Redesigning a nanobody against the bacterial ribonuclease VapC

Target, ribonuclease VapC: MRLWILDTDTLSLFLHGEPNVCQRVSRVVPDELAVAIITVEEVLTGWYAEVRRARRDEQLVRAYAALQQAVEFFRFVRILPFNQDAVRRYHELRRQHRRVGTNDLRIAAIAMEHLGIVVTRNEGDFGVVEGLVTEDWSTLSE

Starting nanobody (numbered sequentially, not by an antibody scheme): QVQLVESGGGLVQAEGSLRLSCLVSGDISNVFFMGWYRQAPGKQREFVARIMSSGNPAYADSVRGRFTISKDNSKKTLYLQMGSLQPEDTAVYYCRLWSRGDYWGQGTQVTVSS

In silico complex, binder last:
């Protein structure tokens, strides 16, 4: 069974209703779709920062609503762990790709341990990782 | 176990309108999303519209501005209001509910005559 692992950017496109991403999601079932725990961390960190940055009541209400929606979304999506096998692979990738961001390499490590496909618009960063399969659901191939 | 039953399909002239309904046997206020999909003969099932639990809609480019998705949590019903129908909209339309499980209706035929 194929496993598609959405990065933060692709998840955001889906939640905002980008038609190409929504069309591609129509072809998968819940067991085929996942996020890495790193993506969960990125999303929650972002909204936590917005809660702390809010100056007016309207901003605070909006920030907590978004945080709540993110938490509720993650109830319905498979979340892949950053376990010992992923850590070991991350260190191997880190030695080979010193310029790729830490979070991207952690996602790549998780994806490779699951033989998953990383769904991203950032083929430049993920594409340098040998053996990692990526797809871009926001645009048509070619 | 969730069951979905579509209704409201039929034959309509080009530029006409239809409203599809999808009655759900369970609660629809706590789901990932619900949606409408369609399949024309010889084609893959394609995305038409989906609505998040929060009420946030999304549409395929081919139907944006002509179709409106909505839901009524108290009636456990998902709707698709279809306007300015064209022959290319002819298909079997399916309701989908994604939550802890993935559930589909049996479909309702929509036929748009030229």
């Amino acid at each position: 069974m194929r496993l598609w692992i959405l990065d933060t950017d692709t998840l955001s496109l889906f939640l905002h209703g980008e038609p190409n991403v929504c069309q591609r999601v129509s072809r998968v079932v819940p067991d085929e779709l996942a996020v890495a725990i790193i993506t969960v961390e990125e999303v929650l960190t972002g909204w936590y920062a917005e809660v702390r940055r809010a100056r007016r009541d309207e901003q605070l209400v909006r920030a907590y609503a978004a945080l709540q929606q993110a938490v509720e979304f993650f109830r319905f999506v498979r979340i892949l762990p950053f376990n010992q096998d992923a850590v070991r692979r991350y260190h191997e990738l880190r030695r080979q790709h010193r310029r790729v961001g830490t979070n991207d390499l952690r996602i790549a490590a998780i994806a490779m341990e699951h033989l998953g496909i990383v769904v991203t618009r950032n083929e430049g960063d993920f594409g340098v990782v040998e053996g990692l399969v990526t797809e871009d659901w926001s645009t048509l191939s070619e | 176990q969730v069951q979905l039953v579509e209704s409201g399909g039929g034959l309509v002239q080009a530029e006409g309108s239809l409203r599809l309904s999808c009655l759900v046997s369970g609660d629809i206020s706590n789901v990932f999303f619900m949606g409408w999909y369609r399949q024309a003969p010889g084609k893959q099932r394609e995305f038409v519209a989906r609505i998040m639990s929060s009420g946030n809609p999304a549409y395929a480019d081919s139907v944006r501005g002509r179709f409106t998705i909505s839901k009524d949590n108290s009636k456990k019903t998902l709707y698709l209001q279809m306007g300015s129908l064209q022959p290319e909209d002819t298909a079997v339309y399916y309701c989908r509910l994604w939550s802890r499980g993935d559930y589909w209706g049996q479909g309702t035929q929509v036929t748009v005559s030229s």

All structures and binding outcomes here are computed predictions, and none comes from an experiment.

1. Problem: The binder's Asn56, in CDR2, hydrogen-bonds to the backbone of target Leu15. Judge the Asn56Ser design: does predicted binding drop? Solution: No, it holds about steady. Ser56 makes no lasting contact, which suggests that the hydrogen bond contributes little in this setting. The starting design remains the running best.

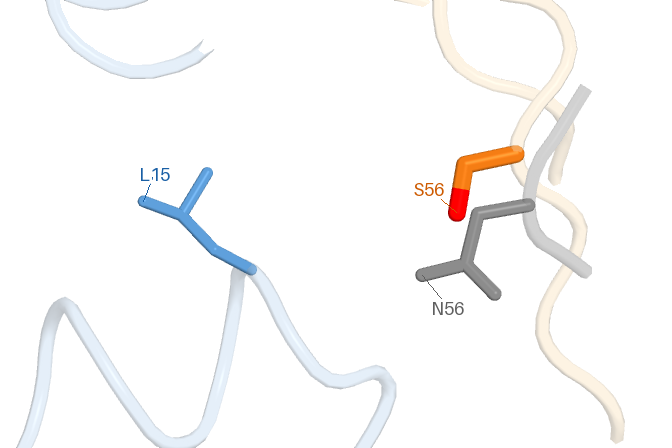
Asn56Ser beside target Leu15, with the old side chain gray, the new one orange and the target blue. The close-ups each come from a single predicted structure, whose polar contacts are dashed; a bond that most other predictions lack is treated as absent in the text.

2. Problem: The binder's Tyr59 (CDR2) grazes target Pro19, and its Asp102 (CDR3) rests against target Pro30. Consider Tyr59Arg/Asp102Gly. Does it raise, lower or preserve predicted binding? Solution: It lowers it. Arg59 stays peripheral, Gly102 scarcely reaches Pro30, and the binder's Asp61 and Trp98 lose target Pro19 and Val28, respectively. Removing the side chain at 102 may deprive CDR3 of support, though neither replacement is tested alone.

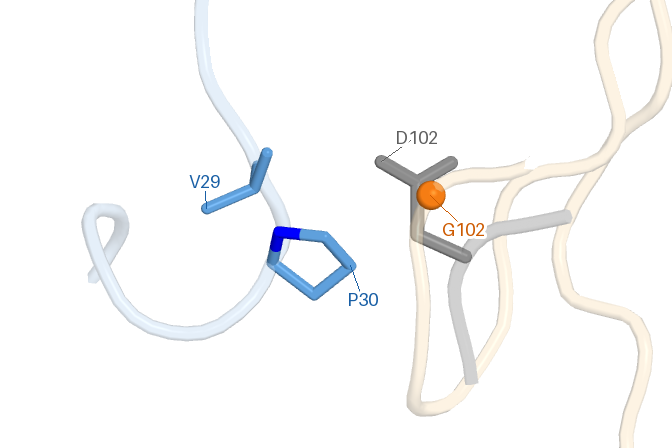
Asp102Gly with target Val29 and Pro30.

3. Problem: Say we engineer only Tyr59Met into the binder, replacing the ring that grazes target Pro19. Gain, loss or no real change in predicted binding? Solution: No real change, so Tyr59 stays. Methionine meets Pro19 just as lightly, and the position appears to contribute little.

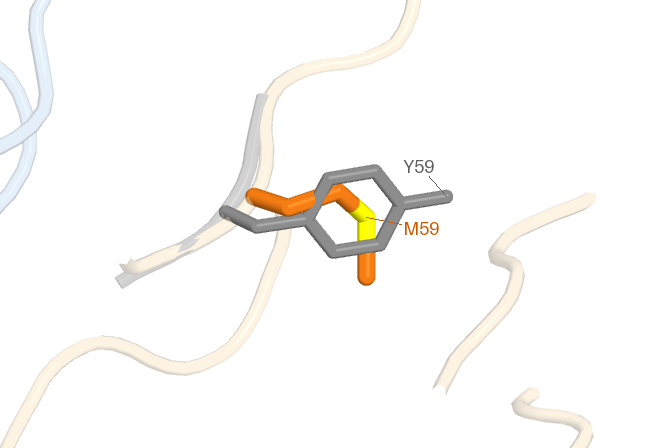
Tyr59Met, with no target residue near enough to be drawn.

4. Problem: Tyr59Phe/Arg100Trp changes the same position along with the binder's Arg100, a CDR3 residue that just brushes target Phe76. Is modelled binding tightened or loosened? Solution: Loosened, by the look of it. Phe59 still skims target Pro19, while Trp100 lies against target Arg75 and Phe76. These contacts do not explain the decline, and the pair is dropped.

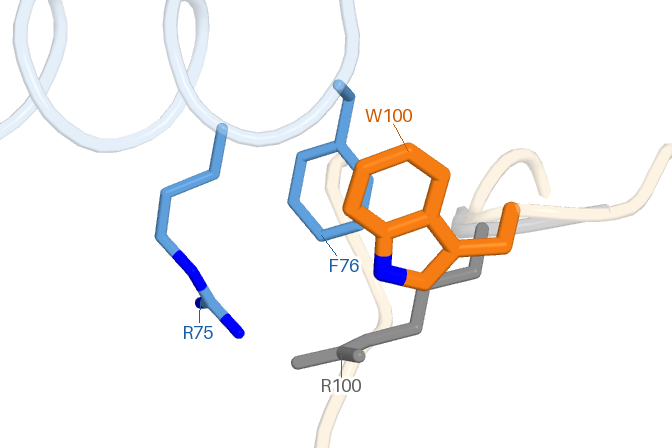
Arg100Trp with target Arg75 and Phe76.

5. Problem: In CDR1, the binder's Asn30 hydrogen-bonds to target Arg75. Is the predicted effect of Asn30Ile on affinity positive, negative or null? Solution: Negative. Ile30 leans on target Arg75 and Phe76, and hydrogen bonds appear elsewhere, but binder Asp61 leaves target Pro19 and binder Trp98 leaves target Val28. A branched hydrocarbon cannot replace the amide's hydrogen bond, so this spot may prefer a polar group.

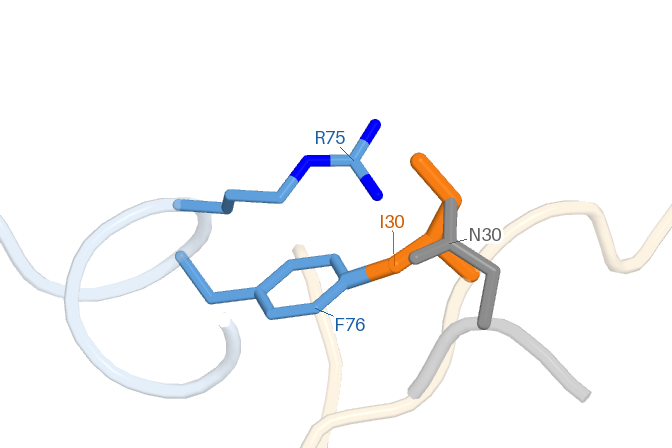
Asn30Ile with target Arg75 and Phe76, the old binder laid onto the new pose.

6. Problem: The binder's Arg50, in CDR2, hydrogen-bonds to the backbone of target Phe14. Judge the Arg50Leu design: does predicted binding drop? Solution: No, it climbs, and this becomes the running best. Leu50 sits against target Cys22, binder Phe32 and Met52 reach target Leu15, and binder Ser54 bonds to target Gln69. The new nonpolar packing may outweigh the lost bond and the contacts surrendered by the binder's framework residues Phe47 and Asp61.

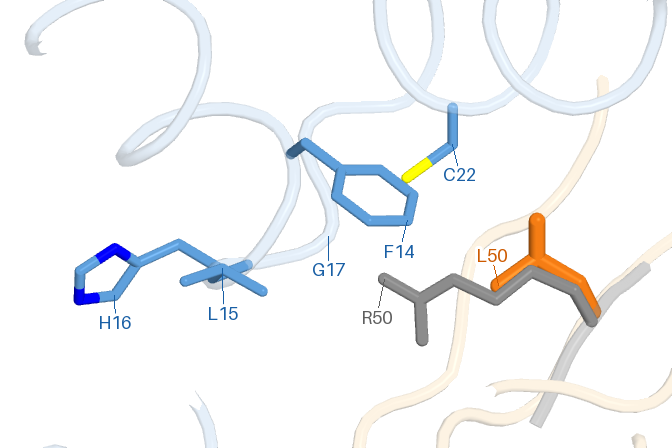
Arg50Leu with target Phe14, Leu15, His16, Gly17 and Cys22.

7. Problem: In the running best, Met52 of CDR2 covers target Phe14 and Leu15, and its neighbour Ser53 hydrogen-bonds to target Glu72. Consider Met52Leu/Ser53Asn. Does it raise, lower or preserve predicted binding? Solution: It raises it, and both replacements are carried forward. Leu52 keeps methionine's partners, while Asn53 has no stable one. Some nearby contacts lapse, but binder Asn30 bonds to Glu72, and binder Phe32 trades target Leu15 for Val25 and Leu33. Better seating of that ring is a plausible cause, attributable only to the pair.

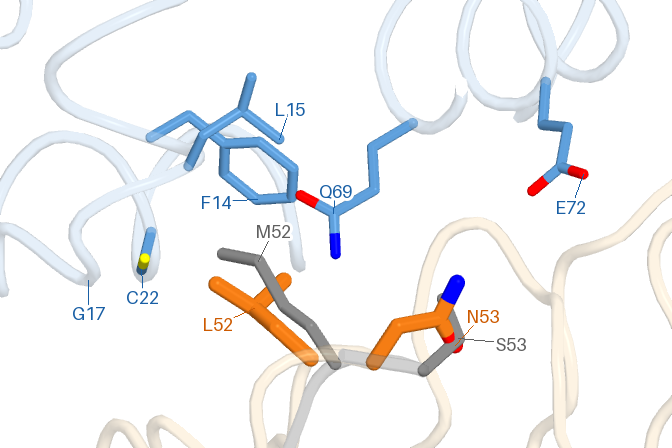
Met52Leu/Ser53Asn with target Phe14, Leu15, Gly17, Cys22, Gln69 and Glu72.

8. Problem: The binder's Ser54 (CDR2) now only skims target Leu15, and its Ser99 (CDR3) rests on target Phe76. Say we introduce Ser54Leu/Ser99Gly. Gain, loss or no real change in predicted binding? Solution: Loss. Leu54 reaches target Gln68 and Gln69, but Gly99 hardly meets Phe76, and binder Asn30 loses target Glu72 and Phe76. Thinner support around Phe76 may be the cost, though the blame cannot be divided.

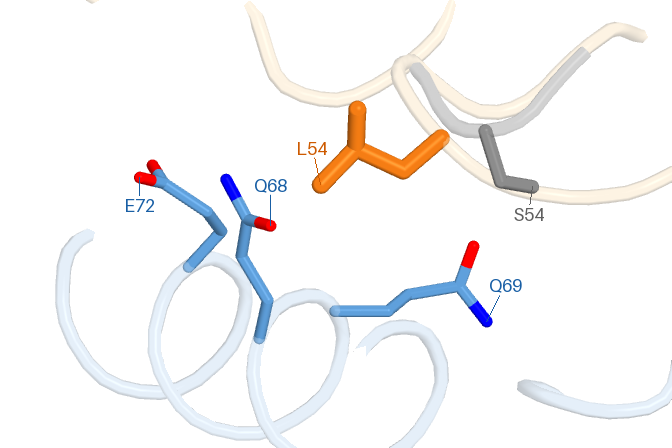
Ser54Leu with target Gln68, Gln69 and Glu72, the old binder laid onto the new pose.

9. Problem: The binder's Leu50 contacts target Cys22, and its Arg96 (CDR3) hydrogen-bonds to the backbone of target Ser26 and Val28. With Leu50Pro/Arg96Trp, is modelled binding tightened or loosened? Solution: Greatly loosened, it appears. Pro50 scarcely reaches Cys22, and Trp96 lies against Ser26 without either bond. Tryptophan probably cannot mimic arginine's hold on backbone carbonyls, and proline may also distort the strand leading into CDR2.

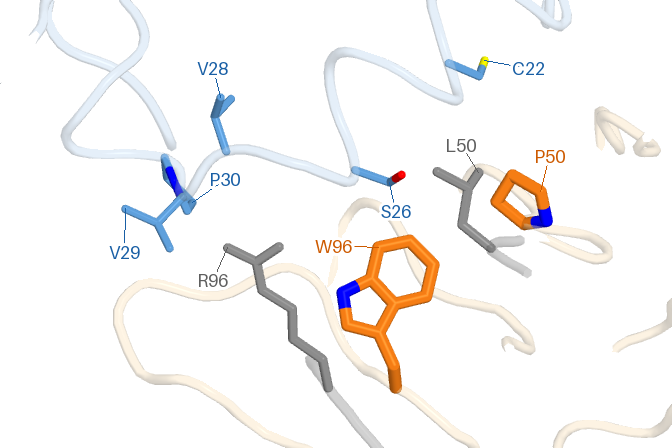
Leu50Pro/Arg96Trp with target Cys22, Ser26, Val28, Val29 and Pro30.

10. Problem: The binder's Phe32 (CDR1) nestles among target Phe14, Val25, Leu33, Phe73, Phe76 and Val77, while its Ala58 (CDR2) meets target Cys22. Is the predicted effect of Phe32Ala/Ala58Leu on affinity positive, negative or null? Solution: Strongly negative. Ala32 retains only Phe73, while Leu58 spans target Pro19 and Cys22. Emptying the hydrophobic pocket is the likeliest cause, since a methyl group cannot fill a ring's space, but Leu58 may share responsibility.

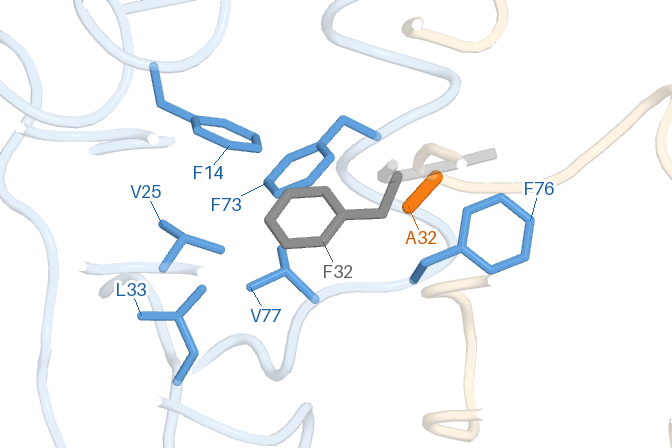
Phe32Ala among target Phe14, Val25, Leu33, Phe73, Phe76 and Val77.

11. Problem: Phe32His/Arg100Leu replaces the same pocket residue and the binder's Arg100, which lies on target Phe76 near the like charge of target Arg75. Judge this design: does predicted binding drop? Solution: Yes, steeply. His32 keeps target Phe73, Phe76 and Val77 and bonds to the Phe76 backbone, but misses Phe14, Val25 and Leu33. Leu100 retains Phe76. Any relief from charge repulsion is apparently insufficient, perhaps because the smaller, more polar histidine suits the oily pocket poorly.

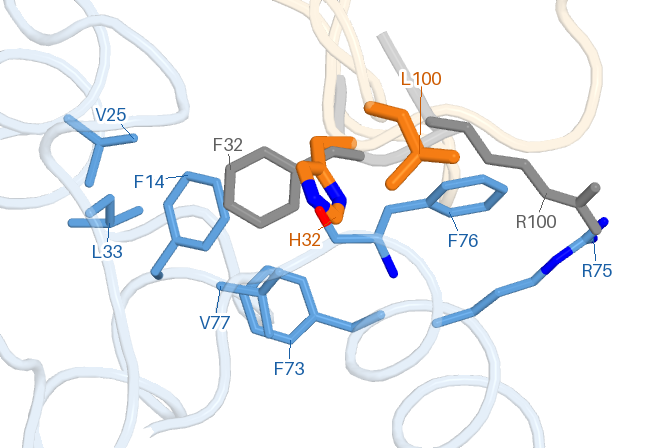
Phe32His/Arg100Leu with target Phe14, Val25, Leu33, Phe73, Arg75, Phe76 and Val77.

12. Problem: The binder's Ile28 (CDR1) has no lasting target contact, its Ser54 skims target Leu15, and its Asn56 brushes target Leu15, His16 and Gly17. Consider Ile28Met/Ser54Leu/Asn56Ser. Does it raise, lower or preserve predicted binding? Solution: It lowers it sharply. Met28 finds no partner, Leu54 lies along target Gln68, Gln69 and Glu72, and Ser56 grazes Gln69. Binder Asn30 loses its bond to Glu72, and binder Phe32 leaves target Val25 and Leu33. The loops may have shifted, but the contacts do not identify a culprit.

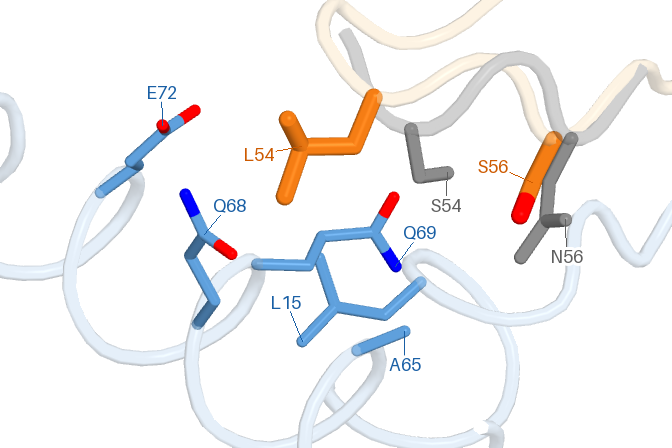
Ser54Leu/Asn56Ser with target Leu15, Ala65, Gln68, Gln69 and Glu72, the old binder laid onto the new pose.

13. Problem: Say we engineer Asn56Ser alone into the running best, where the asparagine lightly meets target Leu15, His16 and Gly17. Gain, loss or no real change in predicted binding? Solution: Loss. Ser56 grazes only Leu15. Binder Asn30 switches from target Glu72 to Arg75, binder Phe32 loses target Val77, and binder Trp98 loses its bond to the target's Phe76 backbone. This replacement is neutral in design 1, so its effect seems to depend on the surrounding CDR2 residues.

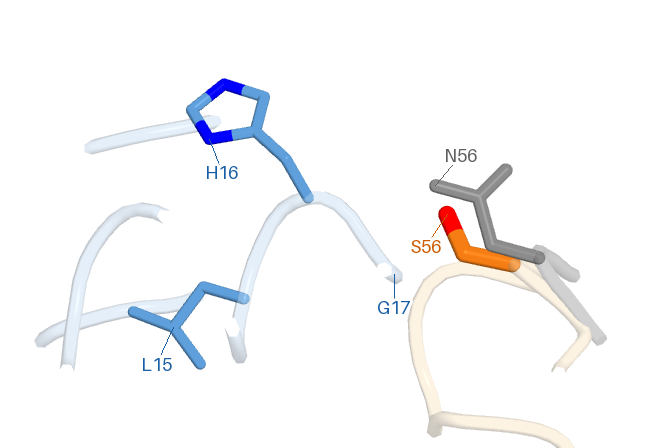
Asn56Ser with target Leu15, His16 and Gly17.

14. Problem: The binder's Leu50 and Ser99 rest on target Cys22 and Phe76, respectively, and its Pro57 (CDR2) skims target Gly17. With Leu50Arg/Pro57Glu/Ser99Gly, is modelled binding tightened or loosened? Solution: Tightened, by the look of it, and all three enter the running best. Arg50 regains its bond to the target's Phe14 backbone, Glu57 has no stable partner, and Gly99 brushes target Pro30 and Phe76. Binder Phe32 exchanges target Val25 and Leu33 for Leu15 and Glu72. Since design 6 favors leucine at 50, either the new neighbours suit arginine better or the other replacements supply the gain.

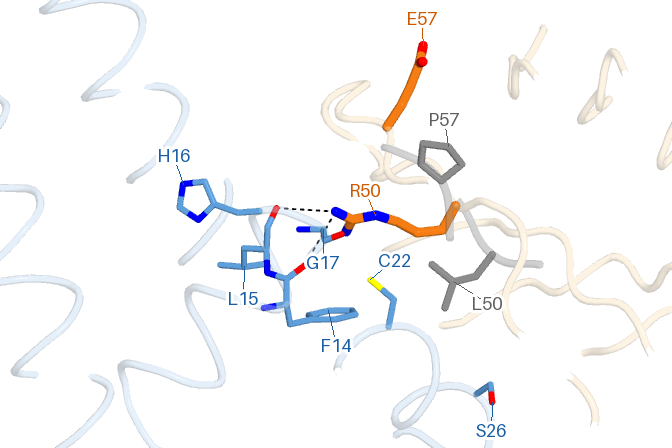
Leu50Arg/Pro57Glu with target Phe14, Leu15, His16, Gly17, Cys22 and Ser26.

15. Problem: The binder's Phe32 now contacts target Leu15, Glu72, Phe73 and Phe76, and its Asp102 contacts target Val29 and Pro30. Is the predicted effect of Phe32Tyr/Asp102Tyr on affinity positive, negative or null? Solution: Strongly negative. Tyr102 keeps both partners, but Tyr32 loses Leu15, and binder Trp98 loses Val29 and its bond to the target's Val28 backbone. A hydroxyl may be costly to bury in the pocket, or the larger residue at 102 may disturb CDR3.

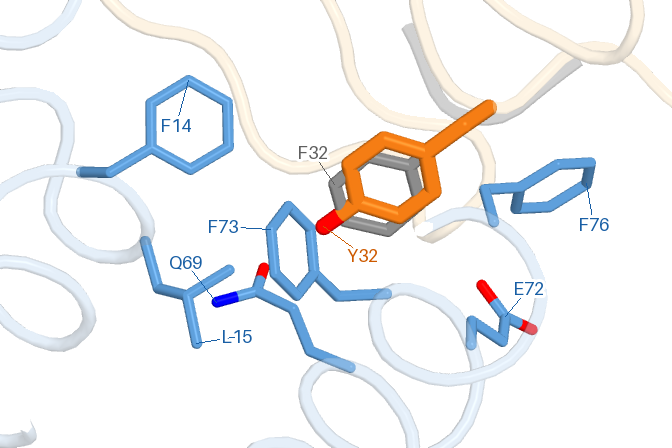
Phe32Tyr with target Phe14, Leu15, Gln69, Glu72, Phe73 and Phe76.

16. Problem: The binder's Val31 (CDR1) and Asn53 graze target Phe76 and Glu72, respectively, and its Ser54 hydrogen-bonds to target Gln69. Judge Val31Trp/Asn53Arg/Ser54His: does predicted binding drop? Solution: No, it holds roughly steady, and the running best is unchanged. Trp31 only brushes Phe76, Arg53 finds no lasting partner, and His54 skims target Gln68 and Glu72. The added bulk probably remains largely outside the interface.

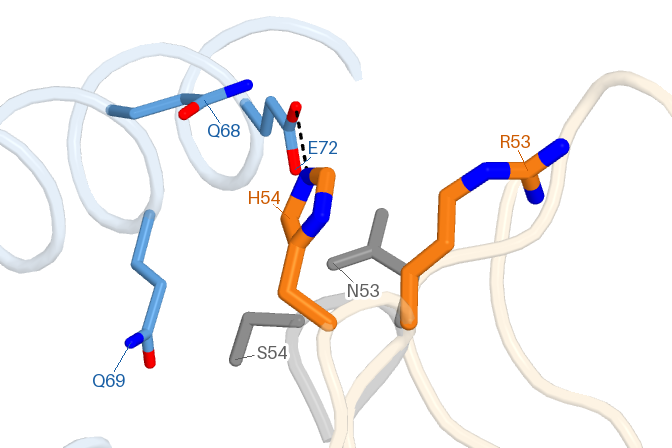
Asn53Arg/Ser54His with target Gln68, Gln69 and Glu72.

17. Problem: The binder's Leu52 leans on target Gln69, while its Arg96 lies against target Ser26 and bonds to the backbone of target Val28. Consider Leu52Gln/Arg96Glu. Does it raise, lower or preserve predicted binding? Solution: It lowers it greatly. Gln52 keeps Gln69 and adds a hydrogen bond, but Glu96 disengages, and binder Trp98 also loses its bond to Val28. A carboxylate cannot donate hydrogen bonds to backbone carbonyls, making position 96 the likelier cause, in keeping with design 9.

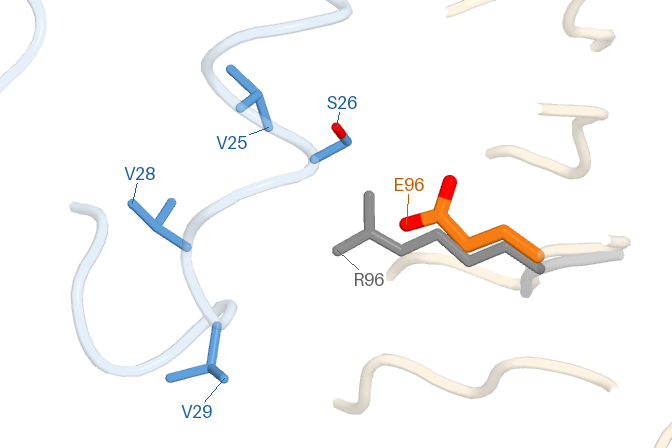
Arg96Glu with target Val25, Ser26, Val28 and Val29.

18. Problem: The binder's Val31 grazes target Phe76, and its Ser54 hydrogen-bonds to target Gln69. Say we introduce Val31Ala/Ser54Leu. Gain, loss or no real change in predicted binding? Solution: Gain, and both are kept. Ala31 remains peripheral, while Leu54 lies along the target helix at Gln68, Gln69 and Glu72. Binder Asn53 now engages Gln69 and Glu72, and binder Leu52 regains target Leu15. CDR2 seems better seated, but Leu54 also appears in the less favorable designs 8 and 12, so any benefit probably depends on Ala31 or other surrounding residues.

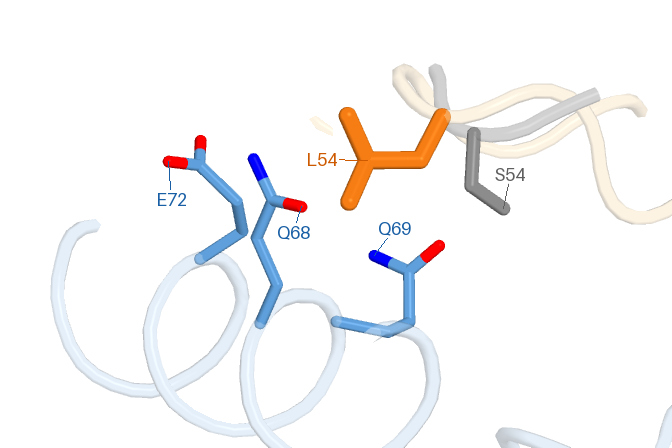
Ser54Leu with target Gln68, Gln69 and Glu72.

Design 18 is the best overall, with a confidently modelled interface and far better predicted binding than the start. It carries Val31Ala/Met52Leu/Ser53Asn/Ser54Leu/Pro57Glu/Ser99Gly, with position 50 back at arginine.

Final sequence: QVQLVESGGGLVQAEGSLRLSCLVSGDISNAFFMGWYRQAPGKQREFVARILNLGNEAYADSVRGRFTISKDNSKKTLYLQMGSLQPEDTAVYYCRLWGRGDYWGQGTQVTVSS

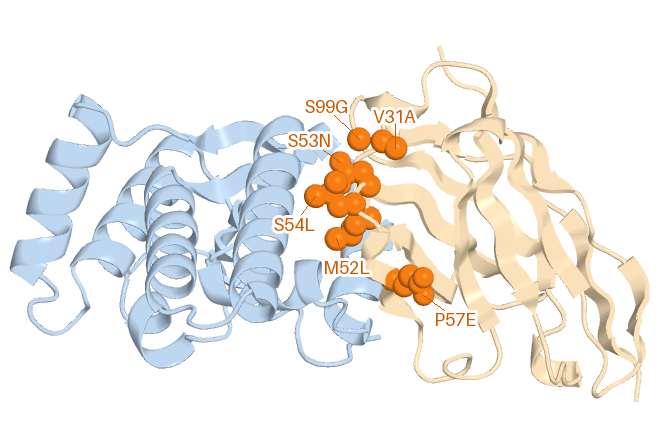
The final complex, with the target pale blue, the binder pale orange and the side chains that differ from the start as orange spheres.

Against VapC, the predictions favor phenylalanine at binder position 32, facing the hydrophobic patch of target Phe14, Leu15, Phe73 and Phe76, and arginine at 96, bonding to the backbone of target Ser26 and Val28. Every design replacing either fares far worse, although each includes a second replacement. The binder's Phe33, Tyr37, Phe47 and Trp98 supply further aromatic packing but are never varied.

In CDR2, the favored combination places nonpolar leucines at 52 and 54 and a hydrogen-bonding asparagine at 53 against target Leu15 and the helix from Gln68 to Glu72. Binder position 50 accepts arginine or leucine, depending on the accompanying replacements. The predictions also support keeping the binder's polar Asn30 and Asn56 and, less directly, Arg100 and Asp102. They argue against a smaller or more polar side chain at 32, an aromatic or acidic one at 96, and adding hydrophobic bulk at 30 or 100 merely to gain contacts.